# A helical minibinder against a YolD-like protein

The target was a YolD-like family protein from Virgibacillus, possibly a single domain of it.

Target sequence: MQDRGTIKWTASTMMMPEQTAMLKKYFAETEHKEKPILDEQQLADINMKLQCALHNDLTVKVKHFKNHDYYHVKGKLKMINSKRCTLQLNDADHTEIAFENLLDVTVL

Its site included a loop spanning Lys35 to Asp39, a helical stretch from Glu40 to His55, a segment from Ile80 to Cys85, and Phe99, Glu100 and Leu102. The binder, a 70-residue minibinder, faced it with two helices.

Starting binder: MSKKSAEEAREIFRERFQAAWDAAEERMKSLPGSSSEEEREELTQALVNAQIDALLDYIRLLRKLRKENQ

Modelled complex:
């Protein structure tokens, strides 16, 4: 039998920790960066640099979109995971980057 | 972009990726036993280039689908 005689009071004037976390998330979302659309010159540049780095086993710096922001990772290219459509690097964290989040490649 | 369109784009990439591998494997198998290390290296480079081309074409497809939804 449900307890229909119990009414739970919400804190009337104090923000609960969950409400504070929701407000912080909202403000962080307003600072989110959008994933840019790459033009043909940018894509051709990435194509050339990935081929060069794989052929010569070079270290690259990869710019990628993650969690609504731009990040960089450095390492040699390890492999392409065709099932997940990701690029894997030989960095300390074994970073895996989805192709759609790839923004730039620089050969170091 | 819908989940169905994104999965279709990934499947197109996977098919091209595998086709590049299969073609390179057939070419490598057809090399005579006297083929040089340089000839084998050129086939490996062609394979890598084809796979990276497929990767970039996948990104182009996603860009096109994204623009069509604007």
């Amino acid at each position: 039998m449900q307890d229909r005689g119990t009414i739970k009071w919400t804190a009337s004037t104090m923000m609960m920790p969950e409400q504070t976390a929701m407000l912080k998330k909202y403000f962080a979302e307003t600072e989110h960066k959008e994933k840019p659309i790459l033009d043909e010159q940018q894509l051709a540049d990435i194509n050339m640099k990935l081929q060069c780095a794989l052929h010569n086993d070079l270290t690259v710096k990869v710019k990628h979109f993650k969690n609504h922001d731009y990040y960089h990772v450095k390492g040699k290219l390890k492999m392409i995971n065709s099932k997940r459509c990701t690029l894997q690097l030989n960095d300390a964290d074994h970073t895996e980057i989805a192709f759609e989040n790839l923004l730039d490649v620089t050969v170091l | 972009m819908s989940k169905k369109s994104a999965e279709e784009a990934r499947e197109i990439f996977r098919e091209r990726f595998q086709a590049a591998w299969d073609a390179a494997e057939e070419r490598m198998k057809s090399l005579p036993g006297s083929s040089s290390e340089e000839e084998r290296e050129e086939l490996t480079q062609a394979l890598v280039n084809a796979q990276i081309d497929a990767l970039l074409d996948y990104i182009r497809l996603l860009r096109k689908l994204r623009k069509e939804n604007q």

All structures and binding effects described here were computed, not measured. Each round made one or two swaps in the reference, meaning the best design up to that point, and was judged against it.

## The aromatic side chains and the target's loops

Round 1 tried L56F + Y58K in helix 2. The binder's Leu56 had rested against the target's Leu43 and Asn47, and its Tyr58 against Cys85 and Phe99. Predicted binding was greatly reduced, and no reliable bound arrangement emerged. The phenyl ring may have crowded the target helix, or lysine may have suited a nonpolar surface poorly.

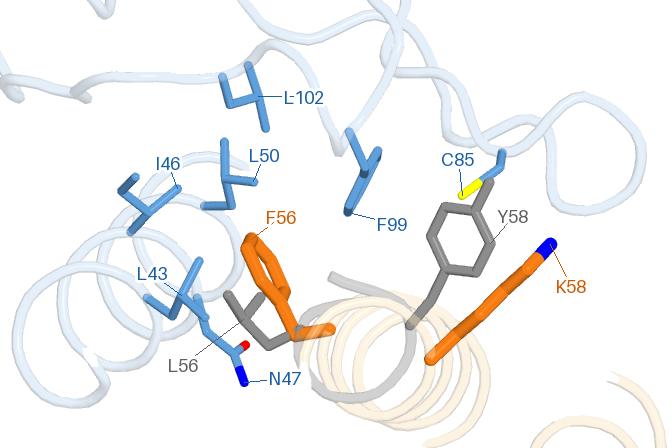
L56F + Y58K near the target's Leu43, Asn47, Cys85 and Phe99, with old side chains gray, new ones orange and target residues blue. Throughout, dashed lines are the polar contacts of just the one model drawn; the text counts only contacts that most of the models share.

Round 2 combined F13T + L62N. The binder's Phe13 had lain across the target's Ser82, Cys85 and Phe99, while its Leu62 touched Glu100. The calculation strongly disfavored the pair and could not place the binder with confidence. Both swaps traded hydrophobic surface for polar groups, so either could have been responsible.

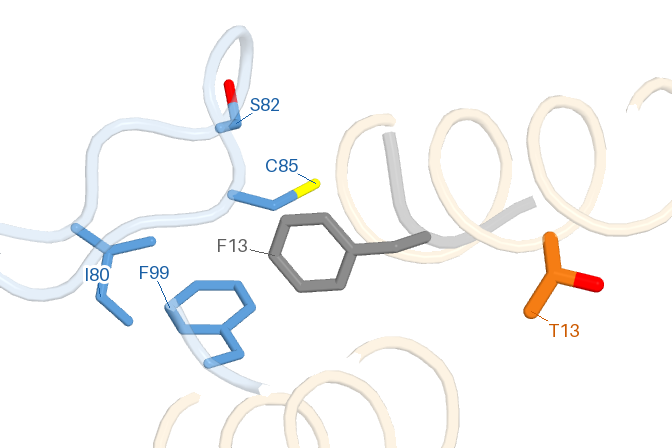
F13T, laid onto the earlier design's pose, with the target's Ile80, Ser82, Cys85 and Phe99.

In round 3 came R66Y. The binder's Arg66 had hydrogen-bonded to the backbone of the target's Lys35 and leaned on Ile37. Predicted affinity fell sharply. Tyrosine still touched Ile37, and the binder's Ile59 gained contact with the target's Leu43, but the hydrogen bond was gone. A long, flexible donor probably reached this loop's backbone in a way the stiff ring could not.

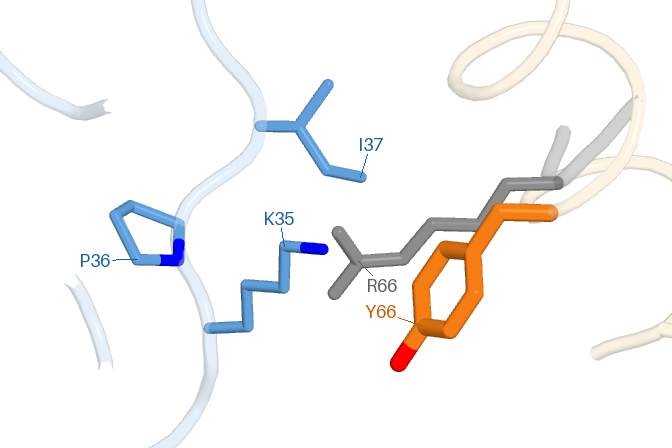
R66Y beside the target's Lys35, Pro36 and Ile37.

Round 4 made R14D + F17E in helix 1. The binder's Arg14 had hydrogen-bonded to the backbone of the target's Ser82 and Lys83, and its Phe17 had covered Ile80 and Ser82. The modelled interaction became far weaker, with no dependable pose. Aspartate cannot donate hydrogen bonds as arginine does, and glutamate is a poor partner for isoleucine, so both were plausible causes.

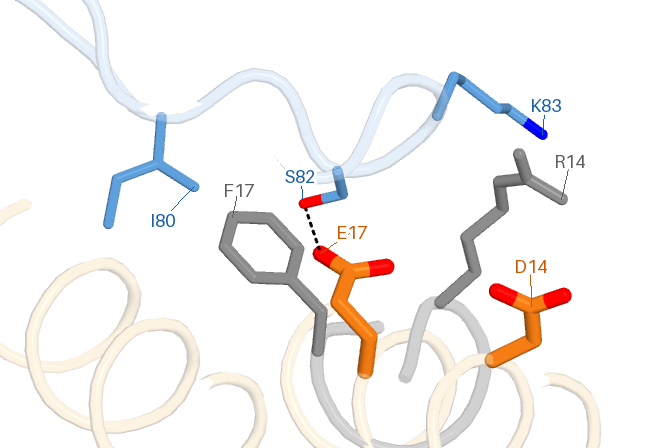
R14D + F17E with the target's Ile80, Ser82 and Lys83.

Round 5, F17H + Y58E, replaced the binder's ring over the target's Ile80 and Ser82 and its ring over Cys85 and Phe99. This was heavily disfavored by the calculation, which left the binder's position uncertain. Both replacements were more polar, and the new glutamate may also have been repelled by the target's Glu100. The starting design remained the reference.

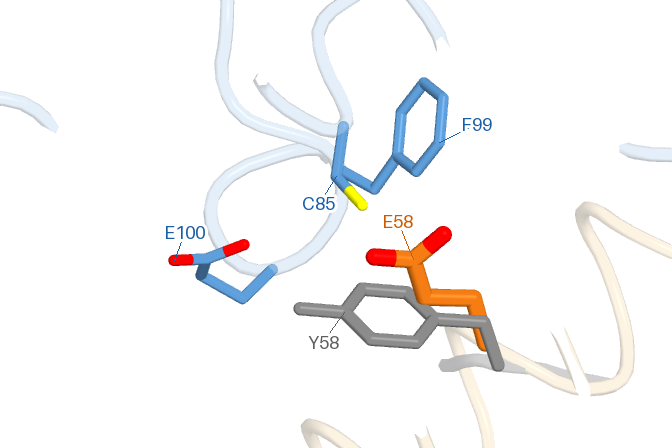
Y58E, laid onto the earlier design's pose, with the target's Cys85, Phe99 and Glu100.

## The middle of helix 2 and its flanks

Round 6 tested I59M, where the binder's isoleucine had touched the target's Phe99. Predicted binding improved, and this variant became the reference. Methionine met the target's Leu43 and Leu102 instead, suggesting that a longer, unbranched chain filled this hydrophobic patch better. Elsewhere, the binder's Ile52 backbone gained a hydrogen bond to the target's Asn47, and its Arg66 gained one to the backbone of Pro36, while drawing close to the like-charged Lys35.

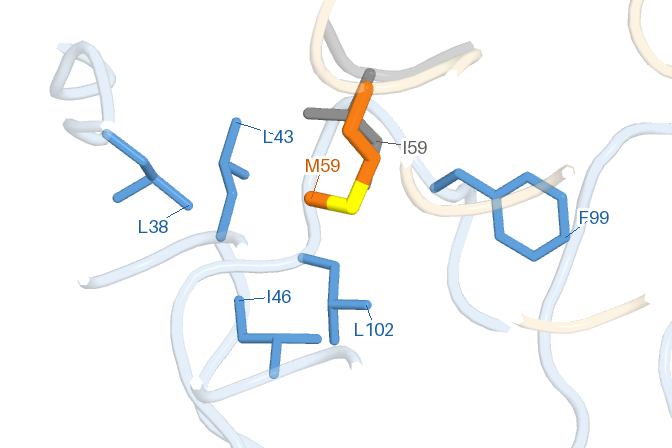
I59M among the target's Leu38, Leu43, Ile46, Phe99 and Leu102.

Round 7 brought L55I to another binder residue bordering the target's Phe99. Predicted affinity was essentially unchanged, and the swap was not kept. Isoleucine retained Phe99 and also reached the target's Ile80. The position apparently accepted either hydrophobic shape, and the added contact brought no clear benefit.

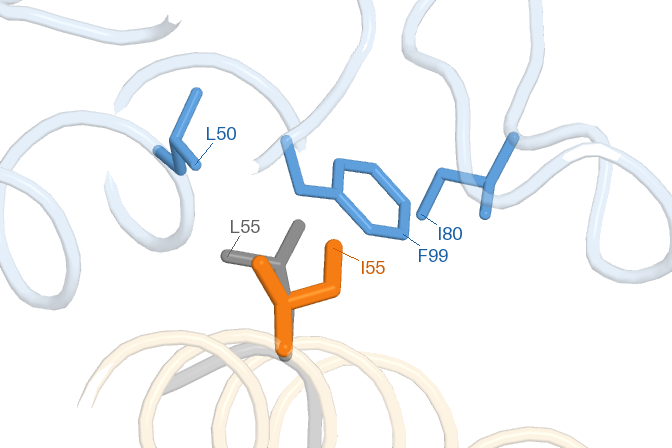
L55I with the target's Leu50, Ile80 and Phe99.

Round 8 made L56D alone, at the binder's contact with the target's Leu43 and Asn47. The modelled interaction weakened drastically, and no trustworthy complex was found. Burying a carboxylate beside a leucine means stripping away its water with little in return, the likely reason this position rejected aspartate.

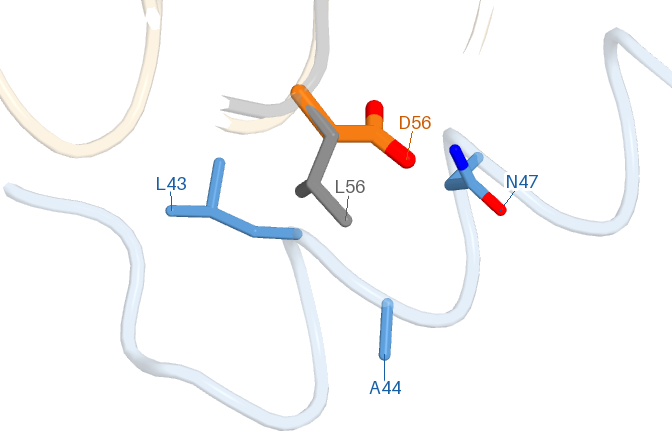
L56D, laid onto the earlier design's pose, with the target's Leu43, Ala44 and Asn47.

Round 9 paired Q45Y + R66G. The binder's Gln45 had touched the target's His55, while its Arg66 contacted Ile37 and hydrogen-bonded to the backbone of Lys35 and Pro36. Predicted binding dropped steeply. Tyrosine kept the His55 contact, but glycine made no lasting contact at all. Losing the arginine's hydrogen bonds would fit round 3, although a cost from the tyrosine could not be excluded.

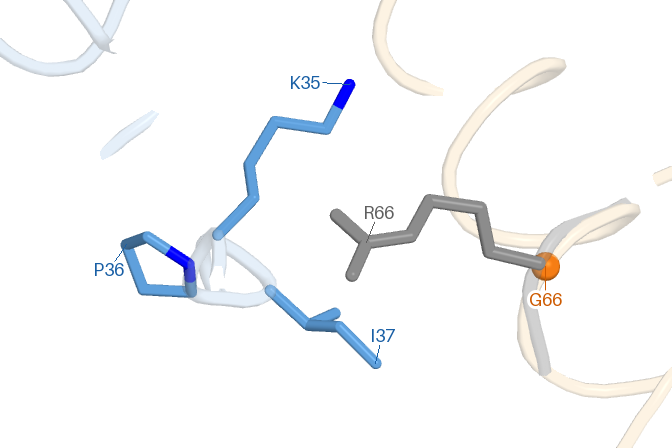
R66G beside the target's Lys35, Pro36 and Ile37.

Round 10 tried Q45N + L56V, at binder positions touching the target's His55 and its Leu43 and Asn47, respectively. Predicted affinity increased, and both swaps joined I59M in the reference. The shorter side chains kept the same partners. The binder's Met59 added the target's Phe99, while the backbone hydrogen bond from Ile52 to the target's Asn47 disappeared. Smaller residues may have let the helix settle more snugly, but neither swap could be credited alone.

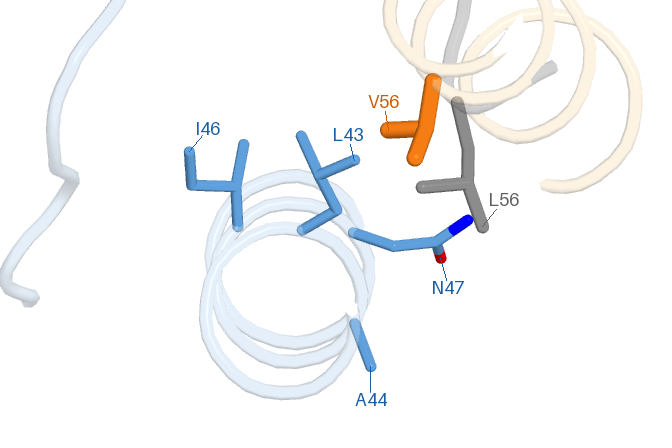
L56V with the target's Leu43, Ala44, Ile46 and Asn47.

Round 11 introduced Y58L + M59K. The binder's Tyr58 had lain against the target's Cys85 and Phe99, and its Met59 among Leu43, Phe99 and Leu102. The calculation came out strongly against this variant and gave no credible pose. Lysine resembles methionine in length but would carry a charge into a hydrophobic patch. Removing the tyrosine ring may also have hurt.

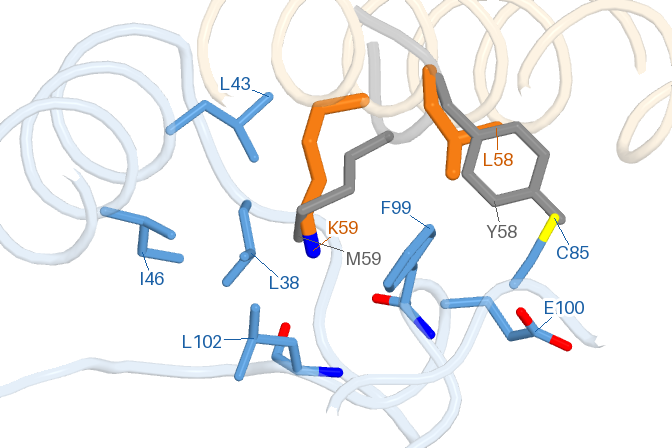
Y58L + M59K, laid onto the earlier design's pose, with the target's Leu43, Cys85, Phe99 and Leu102.

## Helix 1 and the surface around the target's Gln51

Round 12 made V48I, where the binder's valine met the target's Leu54 and His55. Predicted binding stayed about level, so valine was retained. Isoleucine touched the same residues, suggesting that there was room for an extra carbon but little for it to gain.

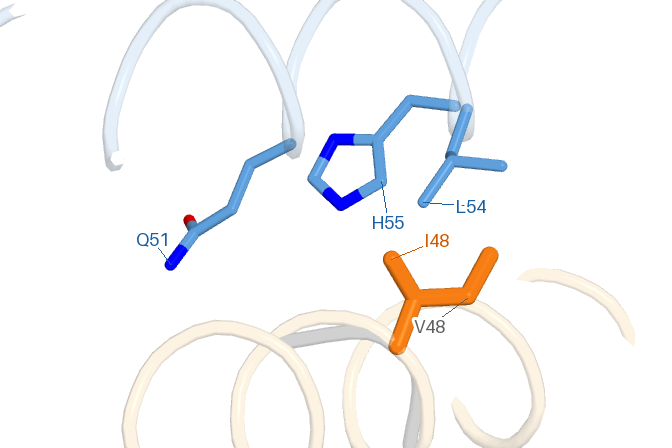
V48I with the target's Gln51, Leu54 and His55.

Round 13 combined F13M + Q70N. The binder's Phe13 had spanned the target's Ile80, Ser82, Cys85 and Phe99, whereas its terminal Gln70 only grazed Ile37. Predicted affinity decreased markedly. Neither new residue held a stable contact. Helix 1 also engaged differently: Arg10 left the target's Cys85, and Arg14 lost its hydrogen bonds to Ser82 and Lys83. Given how little Gln70 had touched, loss of the ring was the likelier cause.

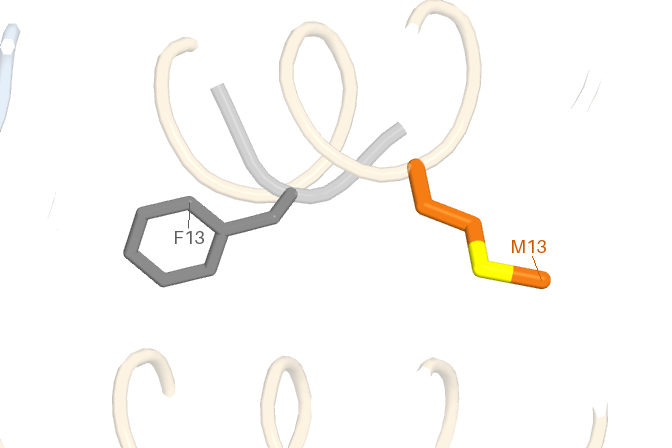
F13M, with the old binder laid onto the new pose and no target residue near enough to be drawn.

Round 14 tested R14Q + E42R. The binder's Arg14 had lain along the target's Ser82 and Lys83, hydrogen-bonding to their backbone, while its Glu42 had no regular partner. The modelled interaction was about as strong as before, and the reference stood. Glutamine preserved the hydrogen bonds, and the new Arg42 stayed clear of the target. Position 14 therefore seemed to need a suitable donor more than a positive charge.

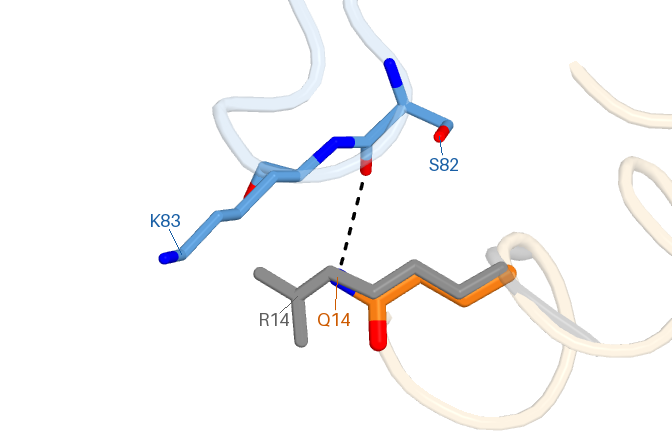
R14Q with the target's Ser82 and Lys83.

Round 15 made R14K + N49Y, changing that same arginine along with the binder's Asn49, which had touched the target's Gln51 and hydrogen-bonded to His55. Predicted binding was much reduced. Lysine still touched the target's Lys83 but lost the backbone hydrogen bonds. Tyrosine kept the asparagine's interactions, yet the binder's Asn45 and Val48 lost contact with His55. Either the missing bonds or the bulky ring could have explained the drop.

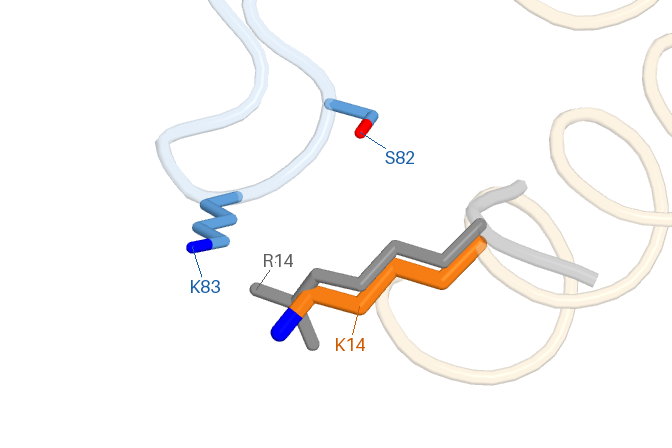
R14K with the target's Ser82 and Lys83.

Round 16 tried D53S + V56A. The binder's Asp53 had hydrogen-bonded to the target's Asn47 and Gln51, and its Val56 had touched Leu43 and Asn47. The modelled interaction got weaker. Serine made no persistent contact, and alanine lost Leu43, though it kept Asn47 and formed a backbone hydrogen bond to it. The binder's Phe13 and Met59 also slipped off the target's Phe99. The new side chains were probably too short, and hydrogen bonds gained nearby evidently did not compensate.

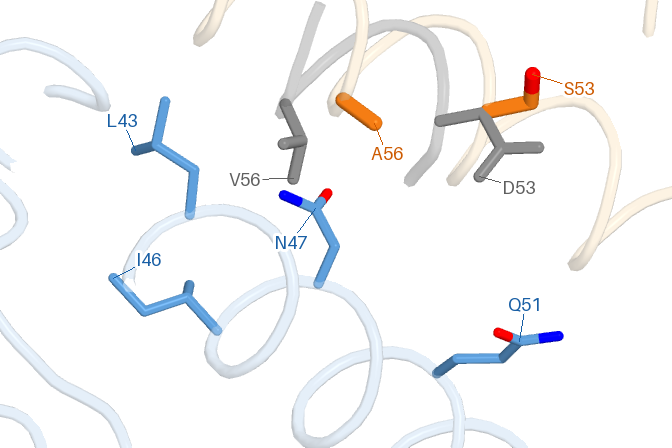
D53S + V56A with the target's Leu43, Ile46, Asn47 and Gln51.

Round 17, N49D + D53N, exchanged an amide and an acid on the binder. Its Asn49 had engaged the target's Gln51 and His55, and its Asp53 had hydrogen-bonded to Asn47 and Gln51. Predicted affinity hardly moved, and the pair was set aside. Both replacements preserved those interactions, so size and hydrogen bonding appeared to matter more than which position held the charge.

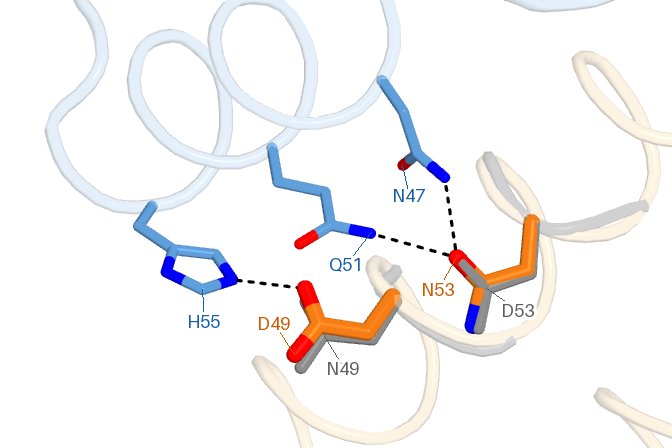
N49D + D53N with the target's Asn47, Gln51 and His55.

Round 18 made I52V, where the binder's isoleucine sat among the target's Asn47, Leu50, Gln51 and Leu54. Predicted binding was roughly unchanged, and isoleucine stayed. Valine lost Leu54, and the binder's Tyr58 and Met59 lost Cys85 and Phe99, respectively. Its Leu55, however, gained the target's Leu50 and Ile80, which may have offset those losses.

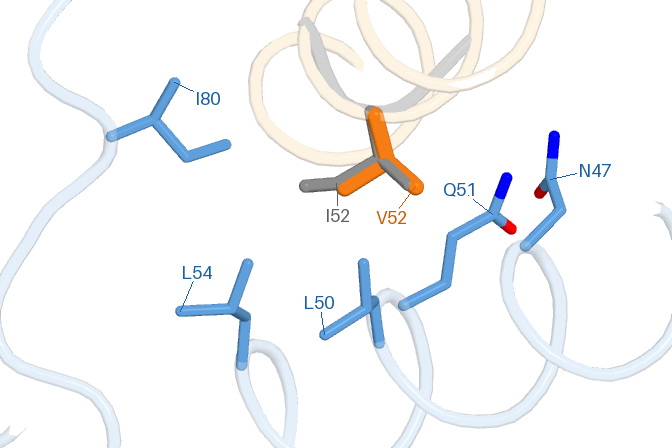
I52V with the target's Asn47, Leu50, Gln51, Leu54 and Ile80.

## What this target wants from a binder

The best design overall was the reference from round 10, carrying Q45N + L56V + I59M. Its predicted binding was improved over the start, and its interface was modelled with confidence.

Final binder: MSKKSAEEAREIFRERFQAAWDAAEERMKSLPGSSSEEEREELTNALVNAQIDALVDYMRLLRKLRKENQ

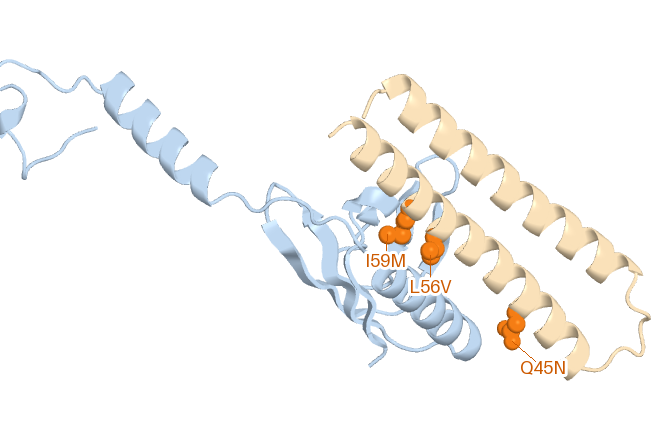
The whole final complex, with the target pale blue, the binder pale orange and side chains that differ from the start as orange spheres.

The predictions favored a hydrophobic center. At binder position 59, methionine did best against the target's Leu43, Phe99 and Leu102. Position 56 appeared to suit a medium-sized nonpolar residue, with valine favored when accompanied by Asn45. Positions 48, 52 and 55 tolerated small aliphatic changes. The binder's Phe13, Phe17 and Tyr58 covered the target's Ile80, Ser82, Cys85 and Phe99, and every variant replacing one was disfavored, though always with a second swap present.

Around that center, the predictions favored well-placed hydrogen bonds: arginine at binder position 66 for the target's Lys35 and Pro36 backbone, arginine or glutamine at 14 for the Ser82 and Lys83 backbone, and aspartate or asparagine at 49 and 53 for His55, Gln51 and Asn47. The binder's Arg60 and Arg63 formed salt bridges with the target's Glu40 but were never varied.

What the calculations argued against was putting charge into the hydrophobic center, giving up the aromatic rings, or choosing side chains that lost the hydrogen bonds to the target's loops.